Student: A phenylalanine just after a glycine-rich loop marks this site on our target, a pyrroline-5-carboxylate reductase catalytic N-terminal domain-containing protein.

The target sequence is: MKMGILGAGFIGRAMATLAKQSGYDVMISNSRGPQTLMSTAAAIGCHVGTAREAAVFGDVVVVAVPFHSYPALPVAELEGKIVIDTCNYYPERDGHIDALDQYATTTSELIARHLHGARLVKAFNAILAKDLETDGTPPGTPHRRALPMAGDDLAAKQAVAGVLDQFGFDAVDAGPLSASWRFERAKPVYCVRLDREGLLEKLAEAKRDVEVPHGSWRR

The starting minibinder is: SELKEKLQKMKNLAVDFYDIVYEDGVDDDDLSDKDDDKLSDIIIKILDIIIKILDILLKIVEKIDKNQ

Predicted complex (target, then binder):
Amino acid sequence: MKMGILGAGFIGRAMATLAKQSGYDVMISNSRGPQTLMSTAAAIGCHVGTAREAAVFGDVVVVAVPFHSYPALPVAELEGKIVIDTCNYYPERDGHIDALDQYATTTSELIARHLHGARLVKAFNAILAKDLETDGTPPGTPHRRALPMAGDDLAAKQAVAGVLDQFGFDAVDAGPLSASWRFERAKPVYCVRLDREGLLEKLAEAKRDVEVPHGSWRR
Amino acid sequence: SELKEKLQKMKNLAVDFYDIVYEDGVDDDDLSDKDDDKLSDIIIKILDIIIKILDILLKIVEKIDKNQ
């Protein structure tokens, strides 16, 4: 199975490393061009390409760009693809967006509107890159870390649950893409180590217009 | 207190930058990928120390506020 990765920050590289270790054929990209990624790709053992090339390459495509960059994502190349949205919204980086600040929509719904035709699943946004690389455990491990996902396409969610399991995590389906706010930045589950039962409990505690204190998820 | 509020705002910003570096990494057109990684690692370590200091200061201010 092929995985295309759009964005070569620490999350994108962690995803590439785990996918390569799980037997995926991987192509990574960034906004600067493939020549800037040769050393990174050699260390991981994956291909490099442009964002369009990585989008065409993947059976599953990971979006790990800064949120404000989503309008530049390749739309046609992602049509029909399973797309994992790992993005988080940071007003200090991305600028203030009234609809998000007023809790009228979600980050993933904005991305999905731009990527019409993509089978978008929000996943892997609620974990720090260092923890993504180290916290995975085999299936059946007691208190295995669980991560949330949301999307409108059931088959796409089943595929992403498979990716989560291959990477060492239990998957918790949080519902349609419109429910993805439950695990956005600063919600009770965001970047907290929880097993399936704990994750379900914390997802249920979330309130749309309430954030946990910033920094509460740090260790 | 006003001091507590200011310290909390500083902590919120430091956490935001910590998280951003963990998503994006440092991207400097004049640096190689390895040098970007080294700089990102240094910045993360500095931010981690700053957040720990702010946590300590917040705890001290809370104890002072309770003793008044």

Tutor: Every structure and binding effect here is inferred by computation, not observed. Changes are always in the binder, and each design is compared with the baseline, the best so far.

Student: Does Asp16Glu + Asp33Thr make the binder stick better?

Tutor: No, predicted binding is worse. One acid lengthens in helix 1 and another disappears from helix 2, but neither design has a reliable placement to explain the result.

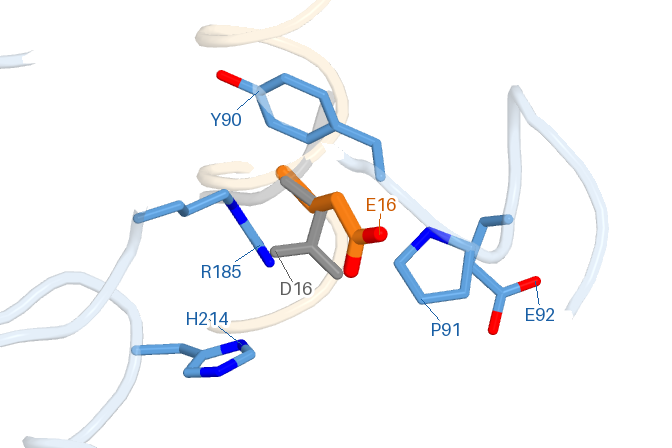
Asp16Glu, old side chain gray and new orange, with target residues including Tyr90, Arg185 and His214 in blue. Throughout, dashed lines are the polar contacts of just the one model drawn; a bond that most other predictions lack is treated as absent in the text.

Student: Is binding worse or better with Asn12Thr + Val21Trp?

Tutor: Worse, by prediction. Helix 1 gains a branched side chain and a bulky ring, but where the binder sits remains uncertain.

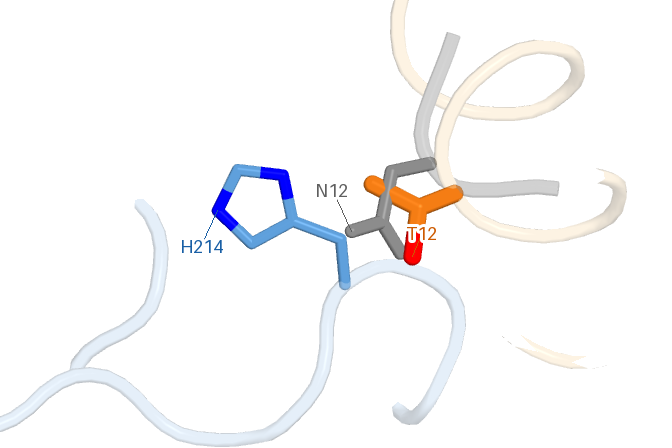
Asn12Thr with target His214.

Student: What happens with Asp24Tyr?

Tutor: Predicted binding decreases. An aromatic ring replaces a helix 1 acid, again without trustworthy contacts to interpret. The start remains the baseline.

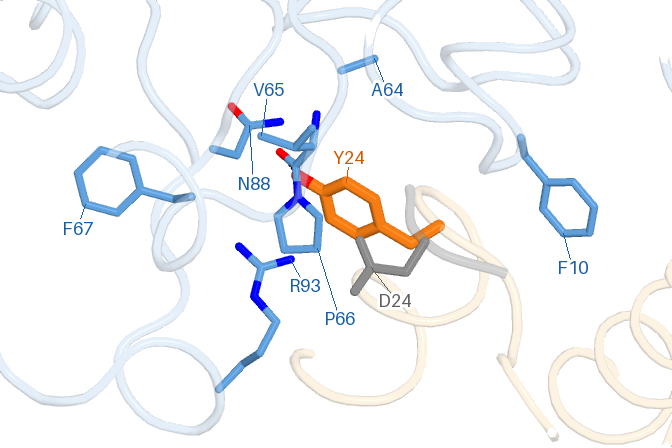
Asp24Tyr with target Phe10, Pro66 and Arg93.

Student: Is Tyr22Glu + Asp33Glu predicted to be an improvement?

Tutor: Yes, a large one, and it becomes the baseline. The binder now adopts a definite placement. Its Glu22 rests against target Leu128 and Ala129 and hydrogen-bonds to the backbone of Ala129 and Lys130. Its Glu33 lies against target Thr36, Leu37 and Ser39 and hydrogen-bonds to Thr40. Glutamate's reach and hydrogen-bond acceptors may suit both spots, though the credit cannot be divided.

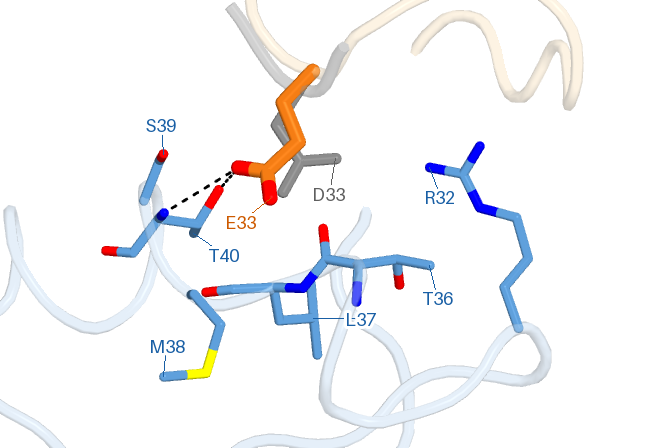
Asp33Glu with target Thr36, Leu37, Ser39 and Thr40.

Student: Would you expect Asp48Glu to help engagement?

Tutor: No, it should hinder it. Binder Asp48, in helix 2, forms a salt bridge with target Arg218, whereas glutamate finds no lasting partner. Binder Glu22 also loses target Ala129. The charge is unchanged, so length probably matters here.

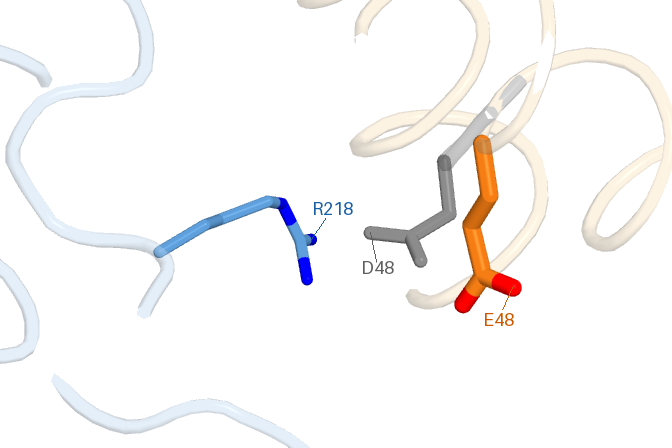
Asp48Glu with target Arg218.

Student: Does Asp24Asn + Asp36Ala make the association less stable?

Tutor: No, modelled stability is about the same, so the baseline stands. Binder Asp24 gives up its salt bridge with target Arg93, and binder Asp36 its bridge with target Arg32. Other bridges to those arginines vanish too, while binder Asp16 gains contact with target Tyr90. The contacts don't explain why this costs so little.

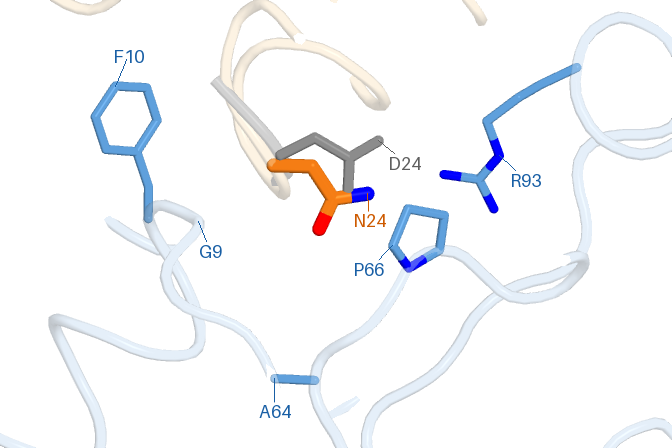
Asp24Asn with target Phe10, Pro66 and Arg93.

Student: Does Asp36Arg make it stick better?

Tutor: Yes, predicted binding improves, and the change is carried forward. In helix 2, a salt bridge with target Arg32 gives way to two arginines lying together. Their flat guanidinium groups can stack despite like charge, and the change might ease repulsion within this very acidic stretch of binder. Both explanations are inferences.

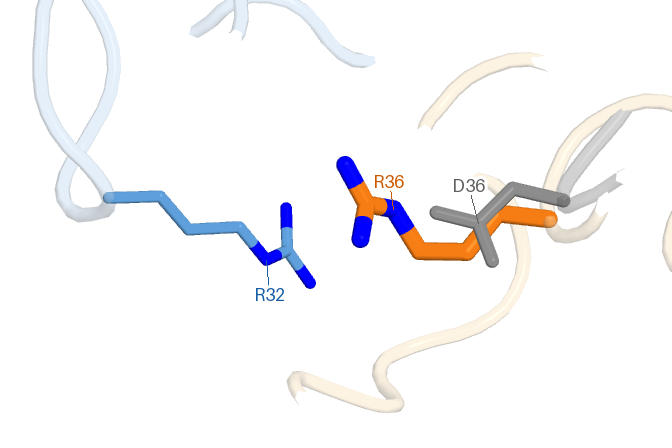
Asp36Arg with target Arg32.

Student: Worse or better with Asp16Glu + Ile51Trp?

Tutor: Far worse, as computed. Binder Asp16 pairs with target Arg185 and hydrogen-bonds to His214; the longer glutamate meets target Tyr90 and Glu92 instead. Binder Ile51 rests on target Arg218, while tryptophan only grazes target His214. Either loss could be responsible.

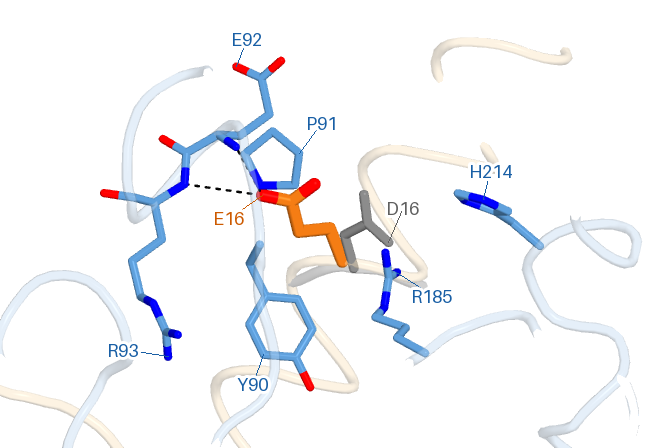
Asp16Glu with target Tyr90, Glu92, Arg185 and His214.

Student: What happens if I introduce Leu13Arg + Glu22Lys?

Tutor: Predicted binding falls sharply. Binder position 13 loses most of its contact with target Glu92. Lysine at 22 forfeits the backbone hydrogen bonds and puts positive charge beside target Lys130, which probably repels it.

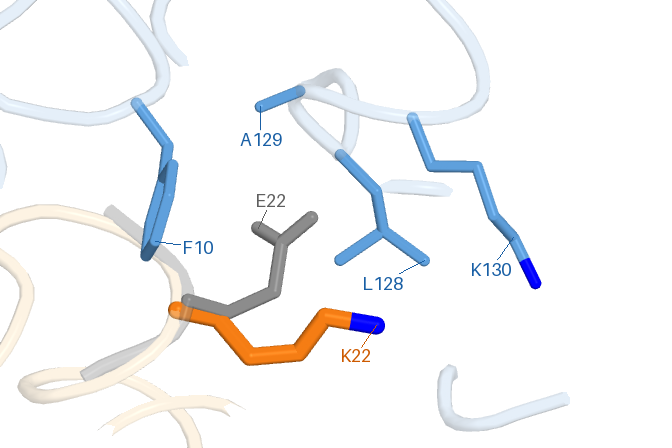
Glu22Lys with target Leu128, Ala129 and Lys130.

Student: Is Glu33Thr + Asp37Ser an improvement?

Tutor: No, a large predicted step backward, with no dependable placement. In the baseline, binder Glu33 hydrogen-bonds to target Thr40, and binder Asp37 forms a salt bridge with target Arg13. Short, neutral side chains presumably cannot hold helix 2 the same way.

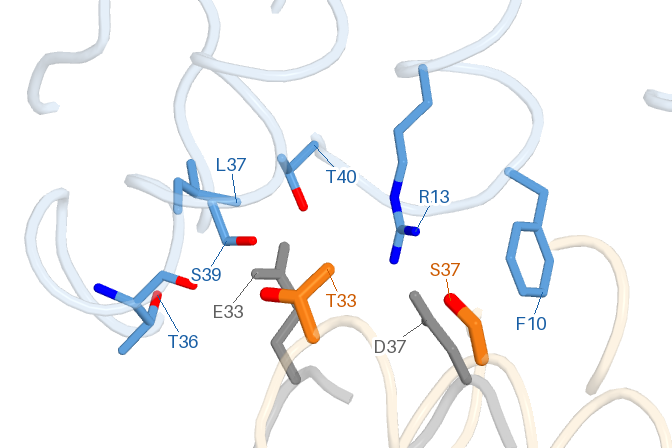
Glu33Thr + Asp37Ser laid onto the earlier design's pose, with target Phe10, Arg13 and Thr40.

Student: Should Val15His + Asp24Tyr help engagement?

Tutor: No, they are expected to hinder it. Binder Val15 nestles against target His214, Gly215 and Trp217; histidine loses Trp217 but hydrogen-bonds to target Arg218. Tyrosine at 24 trades the bridge to target Arg93 for contact with Pro66. The new contacts apparently don't repay the losses.

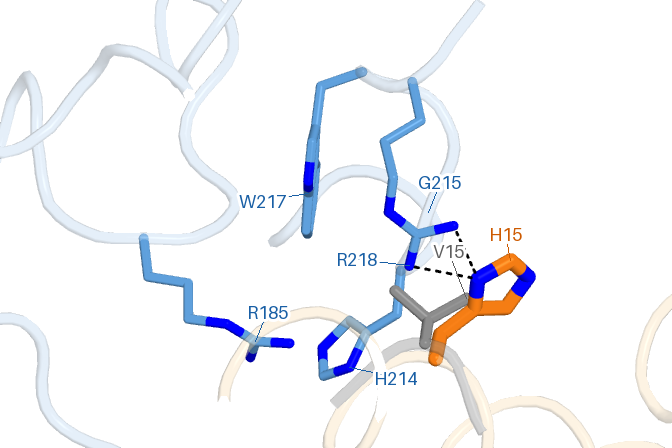
Val15His with target His214, Gly215, Trp217 and Arg218.

Student: Does Glu23Asp + Glu33Ile destabilize the association?

Tutor: Yes, greatly, in the prediction. The shorter acid at binder position 23, in helix 1, keeps its backbone bonds to target Phe10 and Ile11 but no longer reaches Asn88 or Arg93. Isoleucine at 33 touches target Leu37 but has no polar group for target Thr40. Both may contribute.

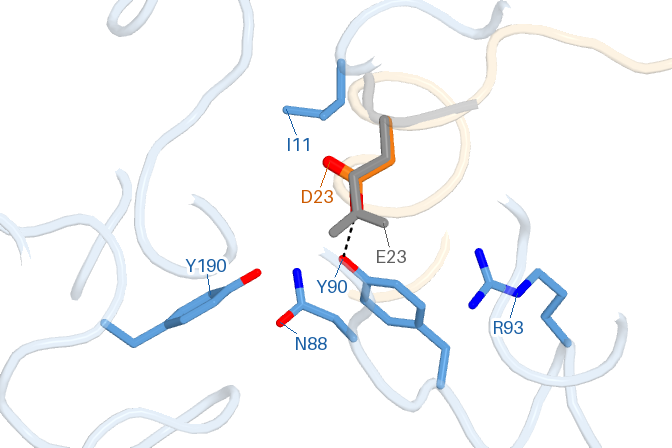
Glu23Asp with target Ile11, Asn88, Tyr90 and Arg93.

Student: Does Val15Phe + Asp16Trp make it stick better?

Tutor: No, computed binding is far worse, and the placement becomes uncertain. Two large rings may crowd the target loop around His214, and the acid that paired with target Arg185 is gone.

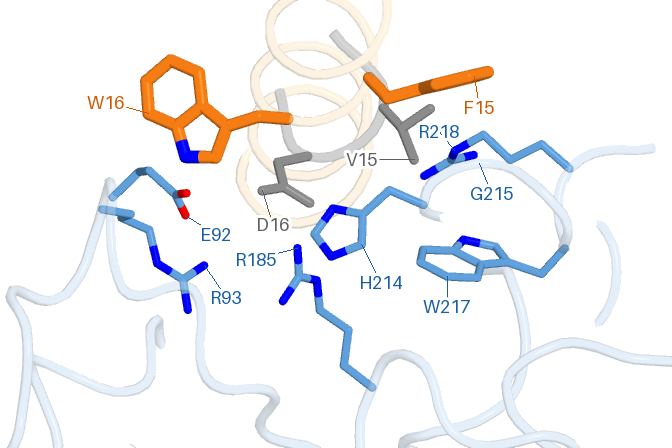
Val15Phe + Asp16Trp with target Arg185, His214 and Trp217.

Student: Is binding worse or better with Glu22Val?

Tutor: Worse, as modelled. Valine only brushes target Phe10, Leu128 and Ala129, and its side chain cannot accept hydrogen bonds from their neighboring backbone. This lone change supports a role for the glutamate itself.

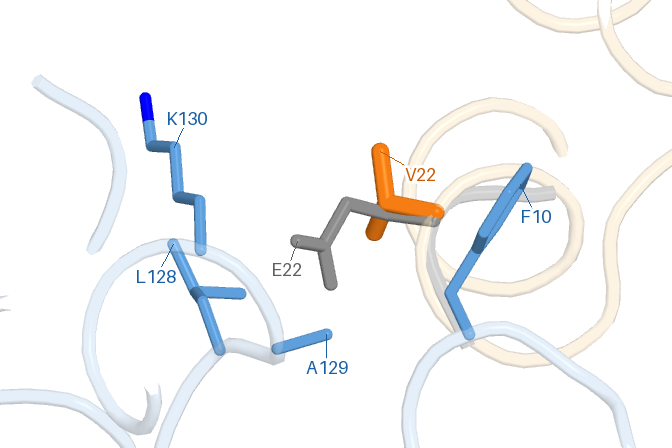
Glu22Val with target Phe10, Leu128, Ala129 and Lys130.

Student: What happens with Glu23Asp + Asp28Leu?

Tutor: Predicted binding drops steeply, leaving no reliable placement. Binder Asp28, in the connecting loop, hardly meets target Arg32, whereas binder Glu23 has many partners. Shortening position 23 is therefore suspect again, though leucine could also disturb the loop.

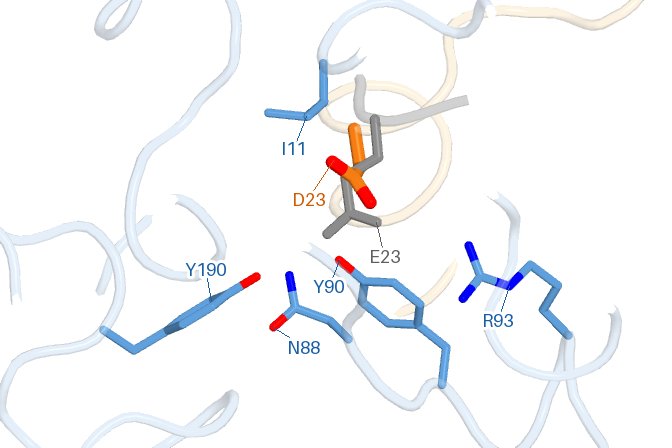
Glu23Asp with target Asn88, Tyr90 and Arg93.

Student: Is Lys6Arg + Glu23Arg predicted to improve on the baseline?

Tutor: Yes, and both changes are kept. Binder position 6 has no persistent target contact before or after. Binder Arg23 retains the backbone bonds to target Phe10 and Ile11 and gives up Asn88, Tyr90 and Arg93. Instead it lies against target Asn125 and hydrogen-bonds to the backbone of Thr86, Phe124 and Ile127. A long donor reaching several carbonyls plausibly explains the gain, although no design isolates it.

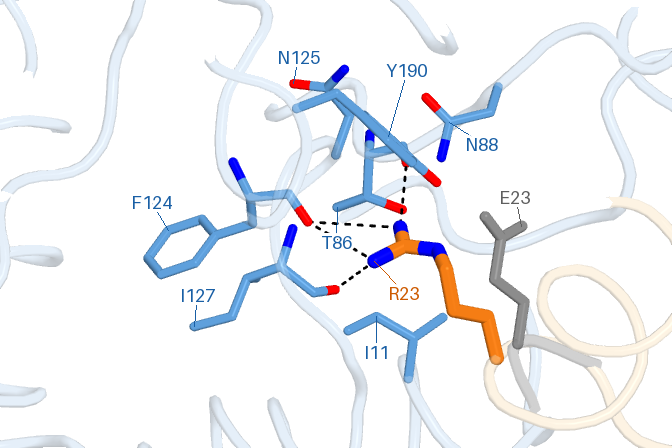
Glu23Arg with target Thr86, Phe124, Asn125 and Ile127.

Student: Which design is best overall?

Tutor: That one, predicted to bind far better than the start. It carries Lys6Arg + Tyr22Glu + Glu23Arg + Asp33Glu + Asp36Arg.

Its sequence is: SELKERLQKMKNLAVDFYDIVERDGVDDDDLSEKDRDKLSDIIIKILDIIIKILDILLKIVEKIDKNQ

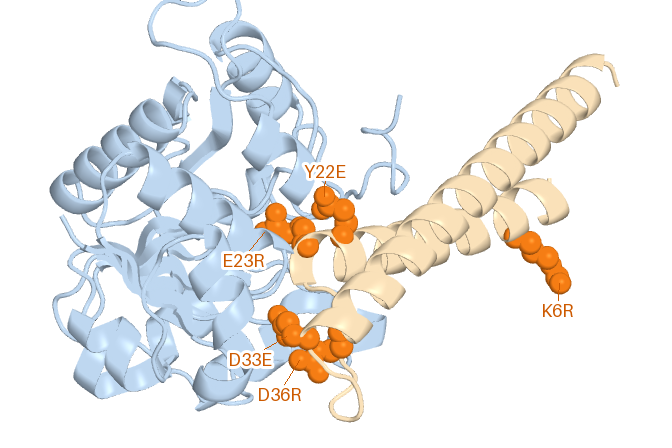
The final complex, target pale blue and binder pale orange, with side chains that differ from the start as orange spheres.

Student: So what does this target want from a binder?

Tutor: On helix 1, the predictions favor side chains that bond to the target's backbone: glutamate at 22 for target Ala129 and Lys130, and arginine at 23 for target Thr86, Phe124 and Ile127. They also favor compact valine at 15 against the target's His214 loop and aspartate at 16 for target Arg185, though that evidence comes from paired changes. Binder Asp19 and Ile20, never varied, cover target Tyr90.

On helix 2, acids meet the target's arginines. Binder Glu33 and Asp37 both pair with target Arg13 in the final model, where Asp37 also touches target Phe10, and binder Asp48 pairs with target Arg218. Opposite charge isn't always preferred, however: arginine at binder position 36 outranks aspartate beside target Arg32.

The predictions disfavor valine at 22 and a longer acid at 48. With less certainty, because the changes come in pairs, they also argue against lysine at 22, aspartate at 23, large rings at 15, 16 or 51, and removing the acids at 33 and 37.